The binder covered a face of β-strands on 3-hydroxyacyl-CoA dehydrogenase from Actinomycetota, a surface where small side chains lay among histidines and charged residues. An 86-residue minibinder, it met this face with two helices and the loop between them. The structures were computed, and each effect on binding came from a calculated interface score, never from an experiment.

Target sequence: MTPTRHRASPFHDNVVPLRLPAPLTAVQGTLALDLQPRLDPPAVAGPDLRRRRDVERWAHRFAQAAVEIVGGDRPASQLLRWTSREVQQDLERRAMLVARAGGHNPGVARVQPVRPRVRSVHSCFTAPDVAEVSVHVRYGQRSRAVAARFERRGGRWLCTALEFA

Starting binder, the first incumbent: SREEFRRVLKDQLIKLLAPLILYKKTKYESAKEFARQFAREMYRIFSSDDDGSDPEDVERLERILEALKNGNFEEAKRLIREFLSQ

The predicted pose of the binder on its target:
């Protein structure tokens, strides 16, 4: 299992405390229909299906980190190696704007607003090494979407476009 | 059940909105292609009519998918937002 585990991913450190199962949990409520077996068991389990699962697992972790960065719960530097320069600058700007709008209350408990939670991910490959991804994020009862483009570079997925909807 | 069908449909429509917004801001062809592929997958799943479906929700989905098929992406976004706001 484990192609993602032998790499120096920022999420290995973040995941260690809680072992896992975010990917499985993240797909339950929405992907019940996506679990319809599109599976042609023998011939379909080729590289394309594996790549889609890999990018969706990564995108789930990436999107969770990104929304935590914007909300101030995670430093933007954790995604520095996984984002293009433009995406990284955009994350930093968004985090700064949210921090200023959220006030600050030094000395006052930080009432975290509702923590964001990635609920589901959908992806498609528009070129062999380019995946477009859409993510549903819940903030309590409210929902937002995130669009991201990932390009495969040297065994990792680099986010080269990111938009919060 | 109808409630679960609608909840899953709303989840998918929320995600479909994102590439349409990205396309408007960036004009990336890959975002347009993603939206079309996503819509075809939704149509296949939700039109298979597995049960619990609500004909009004399916009709609204068909209008959204027709707009996407015809390249009317701003109309598709408007229809999606109408669905989500009910």

## Trial 1: Positions 25 and 34

With arginine in place of Lys25 and glutamine in place of Phe34, the binder scored far below the incumbent. Lys25 had formed a salt bridge with the target's Glu163, and Phe34 had lain across its His122, Cys124 and Glu132 through Ser134. No reliable pose emerged. Polar glutamine probably covered that patch poorly, though the arginine could also have been responsible.

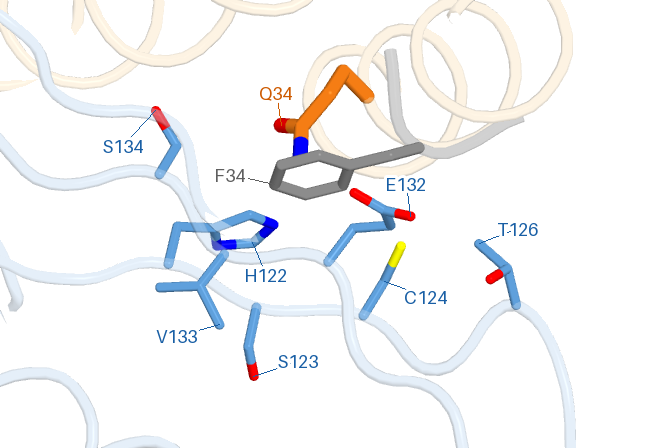
Glutamine in place of Phe34 near the target's His122, Cys124 and Ser134, with the old side chain gray, the new one orange and target residues blue. In every panel, a dashed line is a polar contact in that particular model; a bond that most other predictions lack is treated as absent in the text.

## Trial 2: Positions 22 and 34

Predicted affinity fell steeply with tyrosine in place of Leu22 and leucine in place of Phe34. Leu22 had rested on the target's Ala147, and the variant could not be placed with confidence. Tyrosine may have been too bulky there, or leucine too small to substitute for a broad, flat ring.

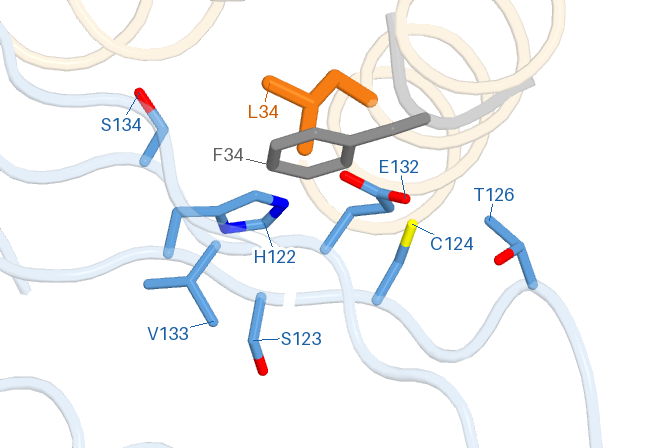
Leucine in place of Phe34, overlaid on the earlier pose by the target's His122, Cys124 and Ser134.

## Trial 3: Positions 7 and 18

Alanine in place of Arg7 and leucine in place of Ala18 were predicted to diminish binding greatly. Ala7 removed a like-charge approach to the target's Arg119, and Leu18 reached beyond Ala147 to Ala145, Val146 and Ala165. But the binder shifted, and its Ile14, Ile21 and Leu22 lost their packing on those same alanines. The larger side chain seemed to prop the first helix away from the sheet.

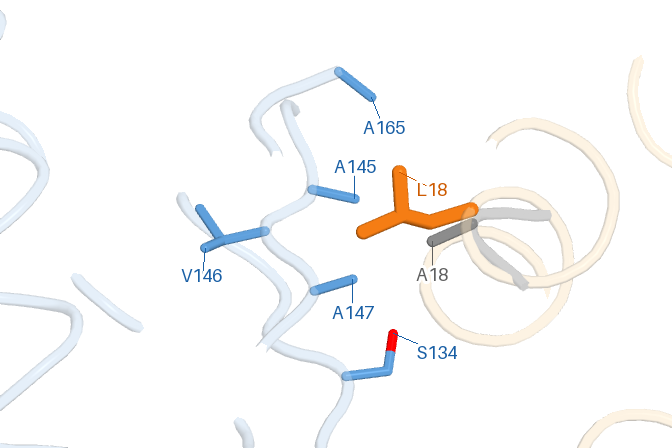
Leucine in place of Ala18, with the target's Ala145, Val146, Ala147 and Ala165.

## Trial 4: Positions 11 and 34

A variant with serine in place of Asp11 and arginine in place of Phe34 scored far below the incumbent. Asp11 had hydrogen-bonded to the target's Ser120 and His136, which serine might have struggled to reach, and arginine put a charge where the ring had packed. No dependable pose was available to distinguish these explanations.

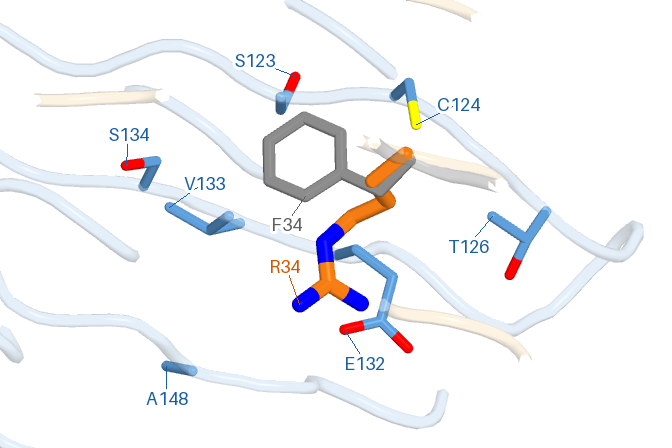
Arginine in place of Phe34, overlaid on the earlier pose by the target's Cys124, Glu132 and Ser134.

## Trial 5: Positions 33 and 46

Leucine in place of Glu33 and aspartate in place of Phe46 left predicted affinity about level. Neither original residue had a steady contact, and the new ones only grazed the target's Thr126 and Leu35, respectively. Both positions appeared peripheral, although a shift cost some packing elsewhere. The incumbent stayed.

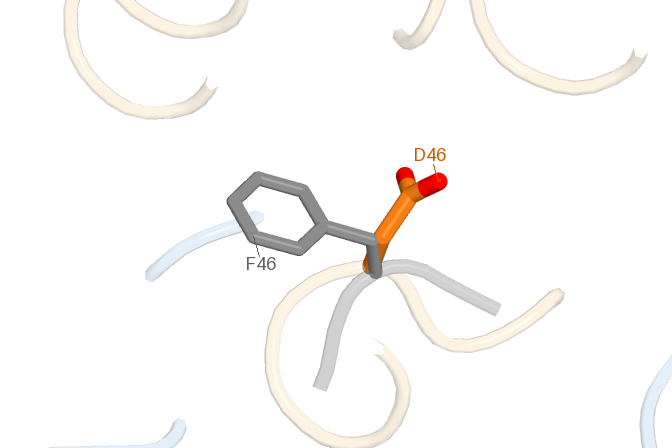
Aspartate in place of Phe46, with no target residue near enough to draw.

## Trial 6: Positions 15 and 37

Tyrosine in place of Lys15, together with tryptophan in place of Gln37, sent predicted affinity sharply down. Lys15 had hydrogen-bonded to the target's Ser120 and stretched along Ser134 through His136, while Gln37 had touched Cys124. The model found no convincing pose, perhaps because rigid rings could not fit where flexible chains had lain.

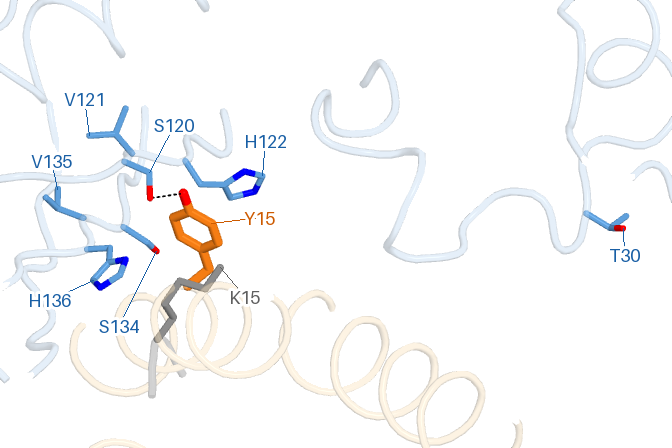
Tyrosine in place of Lys15, with the target's Ser120, His122, Ser134 and His136.

## Trial 7: Positions 22 and 38

Histidine in place of Leu22 and serine in place of Phe38 were predicted to diminish binding severely. The originals had provided nonpolar cover for the target's Ala147 and His122, respectively. Making both polar plausibly took that cover away, but the pose was too uncertain to show it.

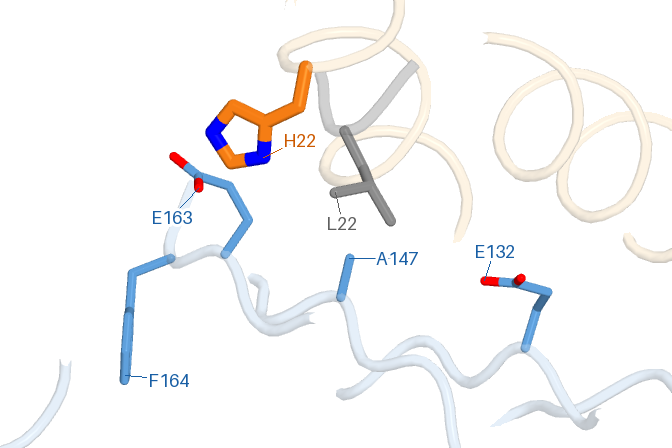
Histidine in place of Leu22, overlaid on the earlier pose by the target's Ala147 and Glu163.

## Trial 8: Positions 7 and 11

With tyrosine in place of Arg7 and glutamine in place of Asp11, the design scored below the incumbent. Tyr7 found no lasting partner. Gln11 kept the hydrogen bond to the target's His136 but not to Ser120, and the binder's Lys15 lost packing on Ser120 and Val121. These losses may have outweighed any relief of repulsion from the target's Arg119.

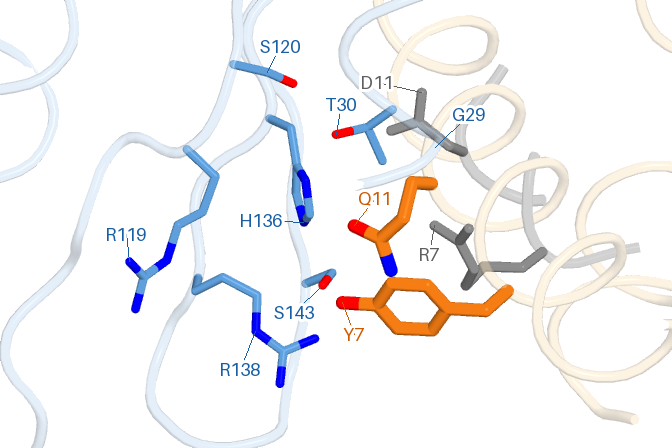
Tyrosine in place of Arg7 and glutamine in place of Asp11, near the target's Arg119, Ser120 and His136.

## Trial 9: Positions 41 and 46

Predicted affinity dropped a long way with isoleucine in place of Glu41 and glutamate in place of Phe46. Isoleucine could not reproduce the hydrogen bond from Glu41 to the target's His122, while Phe46 had made no steady contact. With no trustworthy pose, the size of the drop went unexplained.

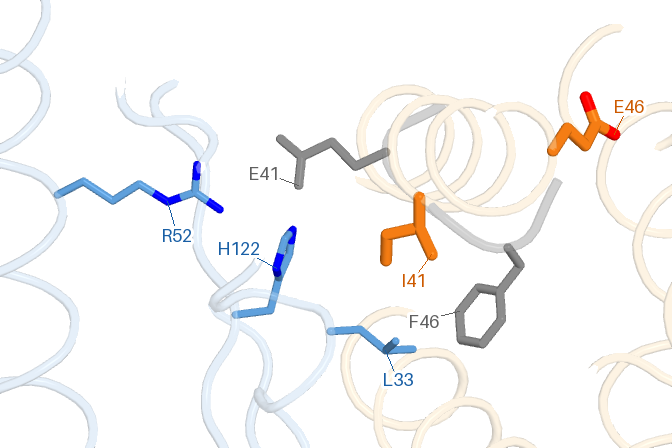
Isoleucine in place of Glu41 and glutamate in place of Phe46, with the target's Leu33, Arg52 and His122.

## Trial 10: Positions 12 and 38

Lysine in place of Gln12 and histidine in place of Phe38 scored below the incumbent. Position 12 had no stable target contact before or after. His38 still packed against the target's His122 and added a hydrogen bond to it, which suggested that a nonpolar ring was worth more here than an extra polar link.

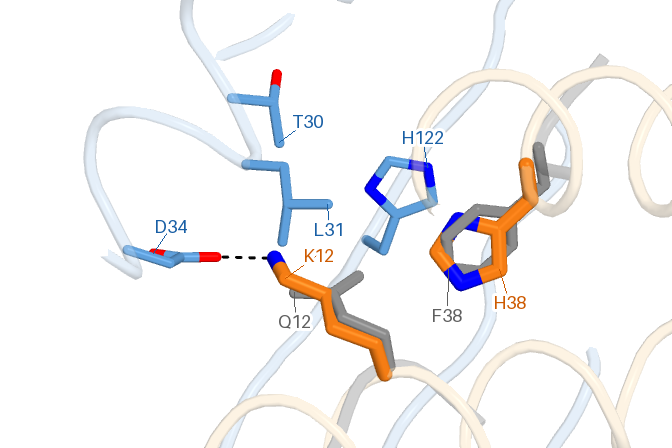
Lysine in place of Gln12 and histidine in place of Phe38, with the target's Asp34 and His122.

## Trial 11: Positions 25 and 38

Arginine in place of Lys25 and leucine in place of Phe38 were predicted to diminish binding substantially. Arg25 kept the salt bridge to the target's Glu163 but came close to its Arg93 and Arg94, a likely repulsion. Leu38 still touched the target's His122, yet the binder shifted and its Asp11 lost the bond to Ser120. Either replacement could have been the cause.

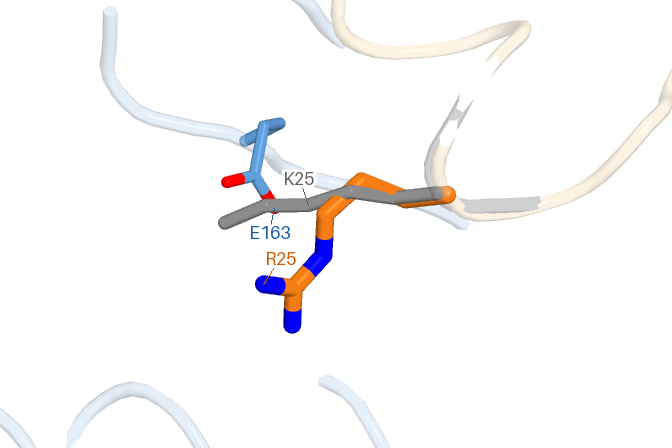
Arginine in place of Lys25, with the target's Glu163.

## Trial 12: Positions 11 and 41

Predicted affinity rose with glutamate in place of Asp11 and phenylalanine in place of Glu41. Both exchanged hydrogen bonds for packing, Glu11 against the target's His136 and Phe41 against its Leu35 and His122. As the binder moved, its Arg7 left the target's Arg119 and its Ile14 gained contact with Arg144. The credit could not be divided, and both replacements entered the incumbent.

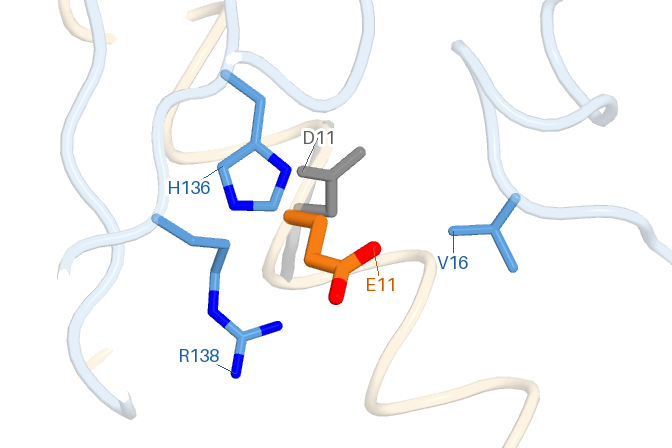
Glutamate in place of Asp11, with the target's His136 and Arg138.

## Trial 13: Position 30

Aspartate in place of Ser30 lowered predicted affinity. The serine had hydrogen-bonded to the target's Glu132 and packed on Thr126. Aspartate gained a salt bridge to Arg149 but set its negative charge beside Glu132, and the binder's Leu22 and Tyr28 lost packing. The new bridge apparently did not pay for the repulsion and displacement.

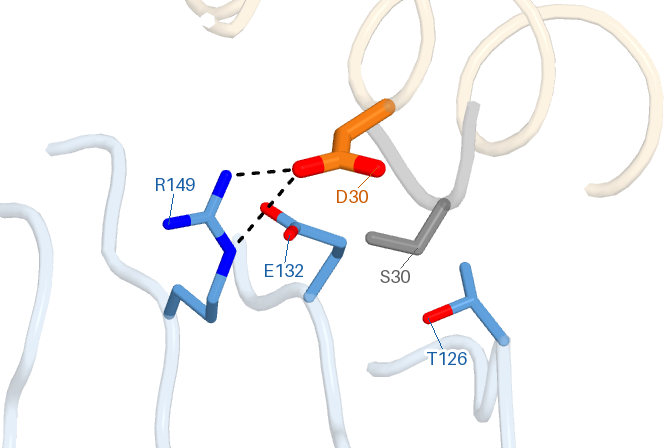
Aspartate in place of Ser30, with the target's Thr126, Glu132 and Arg149.

## Trial 14: Position 31

Threonine in place of Ala31 was predicted to boost binding. Alanine had only brushed the target's Glu132, whereas threonine hydrogen-bonded to it through both side chain and backbone, and the binder's Pro19 settled onto Ala147. A neutral hydroxyl seemed well suited to this carboxylate. Thr31 was carried forward.

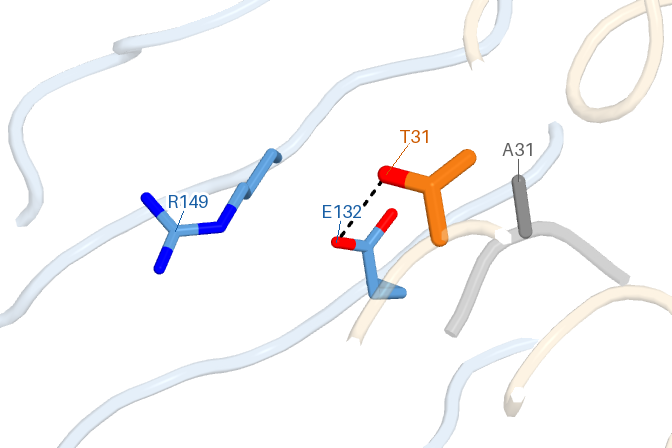
Threonine in place of Ala31, with the target's Glu132 and Arg149.

## Trial 15: Positions 11 and 41

Phenylalanine in place of Glu11 and glutamate in place of Phe41 scored about even with the incumbent, which was retained. Glu11 had by then formed a salt bridge with the target's Arg138; Phe11 gave it up but packed on His136 and Ser143. Glu41 touched the target's Leu39 instead of Leu33 and His122. Both sites may have been tolerant, or the effects may have cancelled.

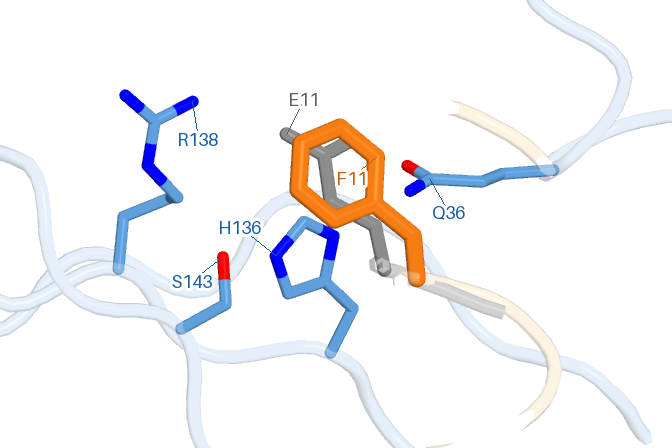
Phenylalanine in place of Glu11, with the target's His136, Arg138 and Ser143.

## Trial 16: Positions 14 and 15

With leucine in place of Ile14 and methionine in place of Lys15, the binder scored above the incumbent. Leu14 stayed on the target's Ser143 and Arg144 while trading Ala145 for Ala165. Met15 lost the hydrogen bond to Ser120 but preserved the backbone bond to Ser134 and the packing along Ser134 through His136. Methionine may have filled lysine's space without the cost of burying a charge, though neither replacement was tested alone. Both were kept.

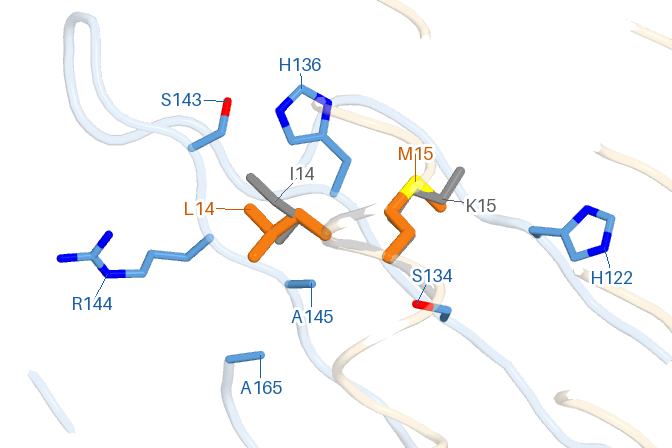
Leucine in place of Ile14 and methionine in place of Lys15, with the target's Ser134, His136, Arg144 and Ala165.

## Trial 17: Positions 33 and 41

Predicted affinity hardly moved with phenylalanine in place of Glu33 and tryptophan in place of Phe41. Phe33 left the target's Thr126 for its Pro41 and Cys124, and Trp41 left His122 for Pro37 and Leu39. The larger rings seemed merely to exchange contacts at the rim, and the incumbent stood.

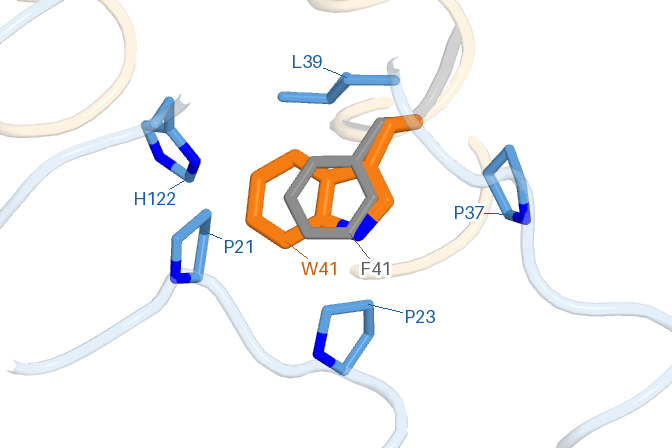
Tryptophan in place of Phe41, with the target's Pro37, Leu39 and His122.

## Trial 18: Position 41

Tyrosine in place of Phe41 scored much the same as the incumbent and was not adopted. Either ring packed on the target's His122, and a new hydrogen bond from the binder's Gln37 to that histidine brought no evident gain.

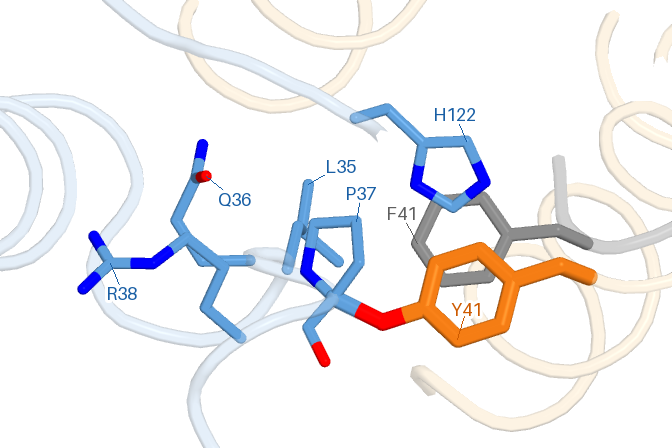
Tyrosine in place of Phe41, with the target's Leu35, Pro37 and His122.

## The final design and the target's preferences

The best design, from trial 16, carried Glu11, Leu14, Met15, Thr31 and Phe41. It scored far above the start, with a confidently predicted interface.

Final binder: SREEFRRVLKEQLLMLLAPLILYKKTKYESTKEFARQFARFMYRIFSSDDDGSDPEDVERLERILEALKNGNFEEAKRLIREFLSQ

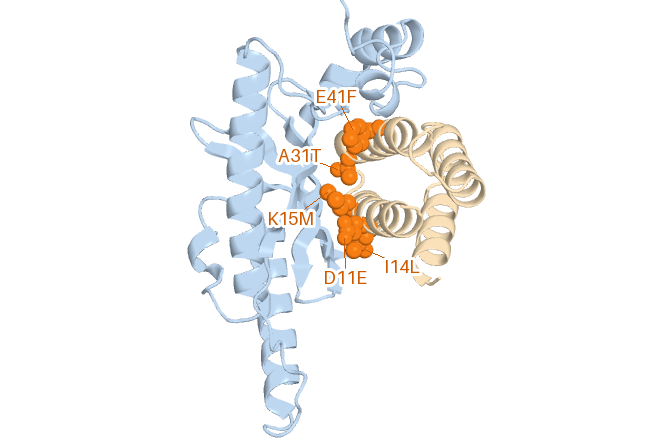
The final complex, with the target pale blue, the binder pale orange and side chains differing from the start as orange spheres.

On the binder's first helix, the predictions favored nonpolar residues fitted closely to the sheet: Leu14 by the target's Ser143 and Arg144, flexible Met15 along Ser134 through His136, and small Ala18 with Leu22 over Ala147. Binder Lys25 paired with the target's Asp90 and Glu163, and Glu11 with Arg138, although that last bridge appeared dispensable.

On the second helix, they favored Phe34 across the target's His122, Cys124 and Ser134, and Phe38 against His122. Every variant lacking either ring scored lower, though each carried a second replacement. The clearest evidence concerned the target's Glu132, where single replacements supported neutral hydroxyl residues at binder positions 30 and 31. Positions 33 and 41 accepted more variety.

The predictions argued against an acid at binder position 30 and, less directly, against extra bulk at 18, a ring at 15 or 22, and arginine at 25.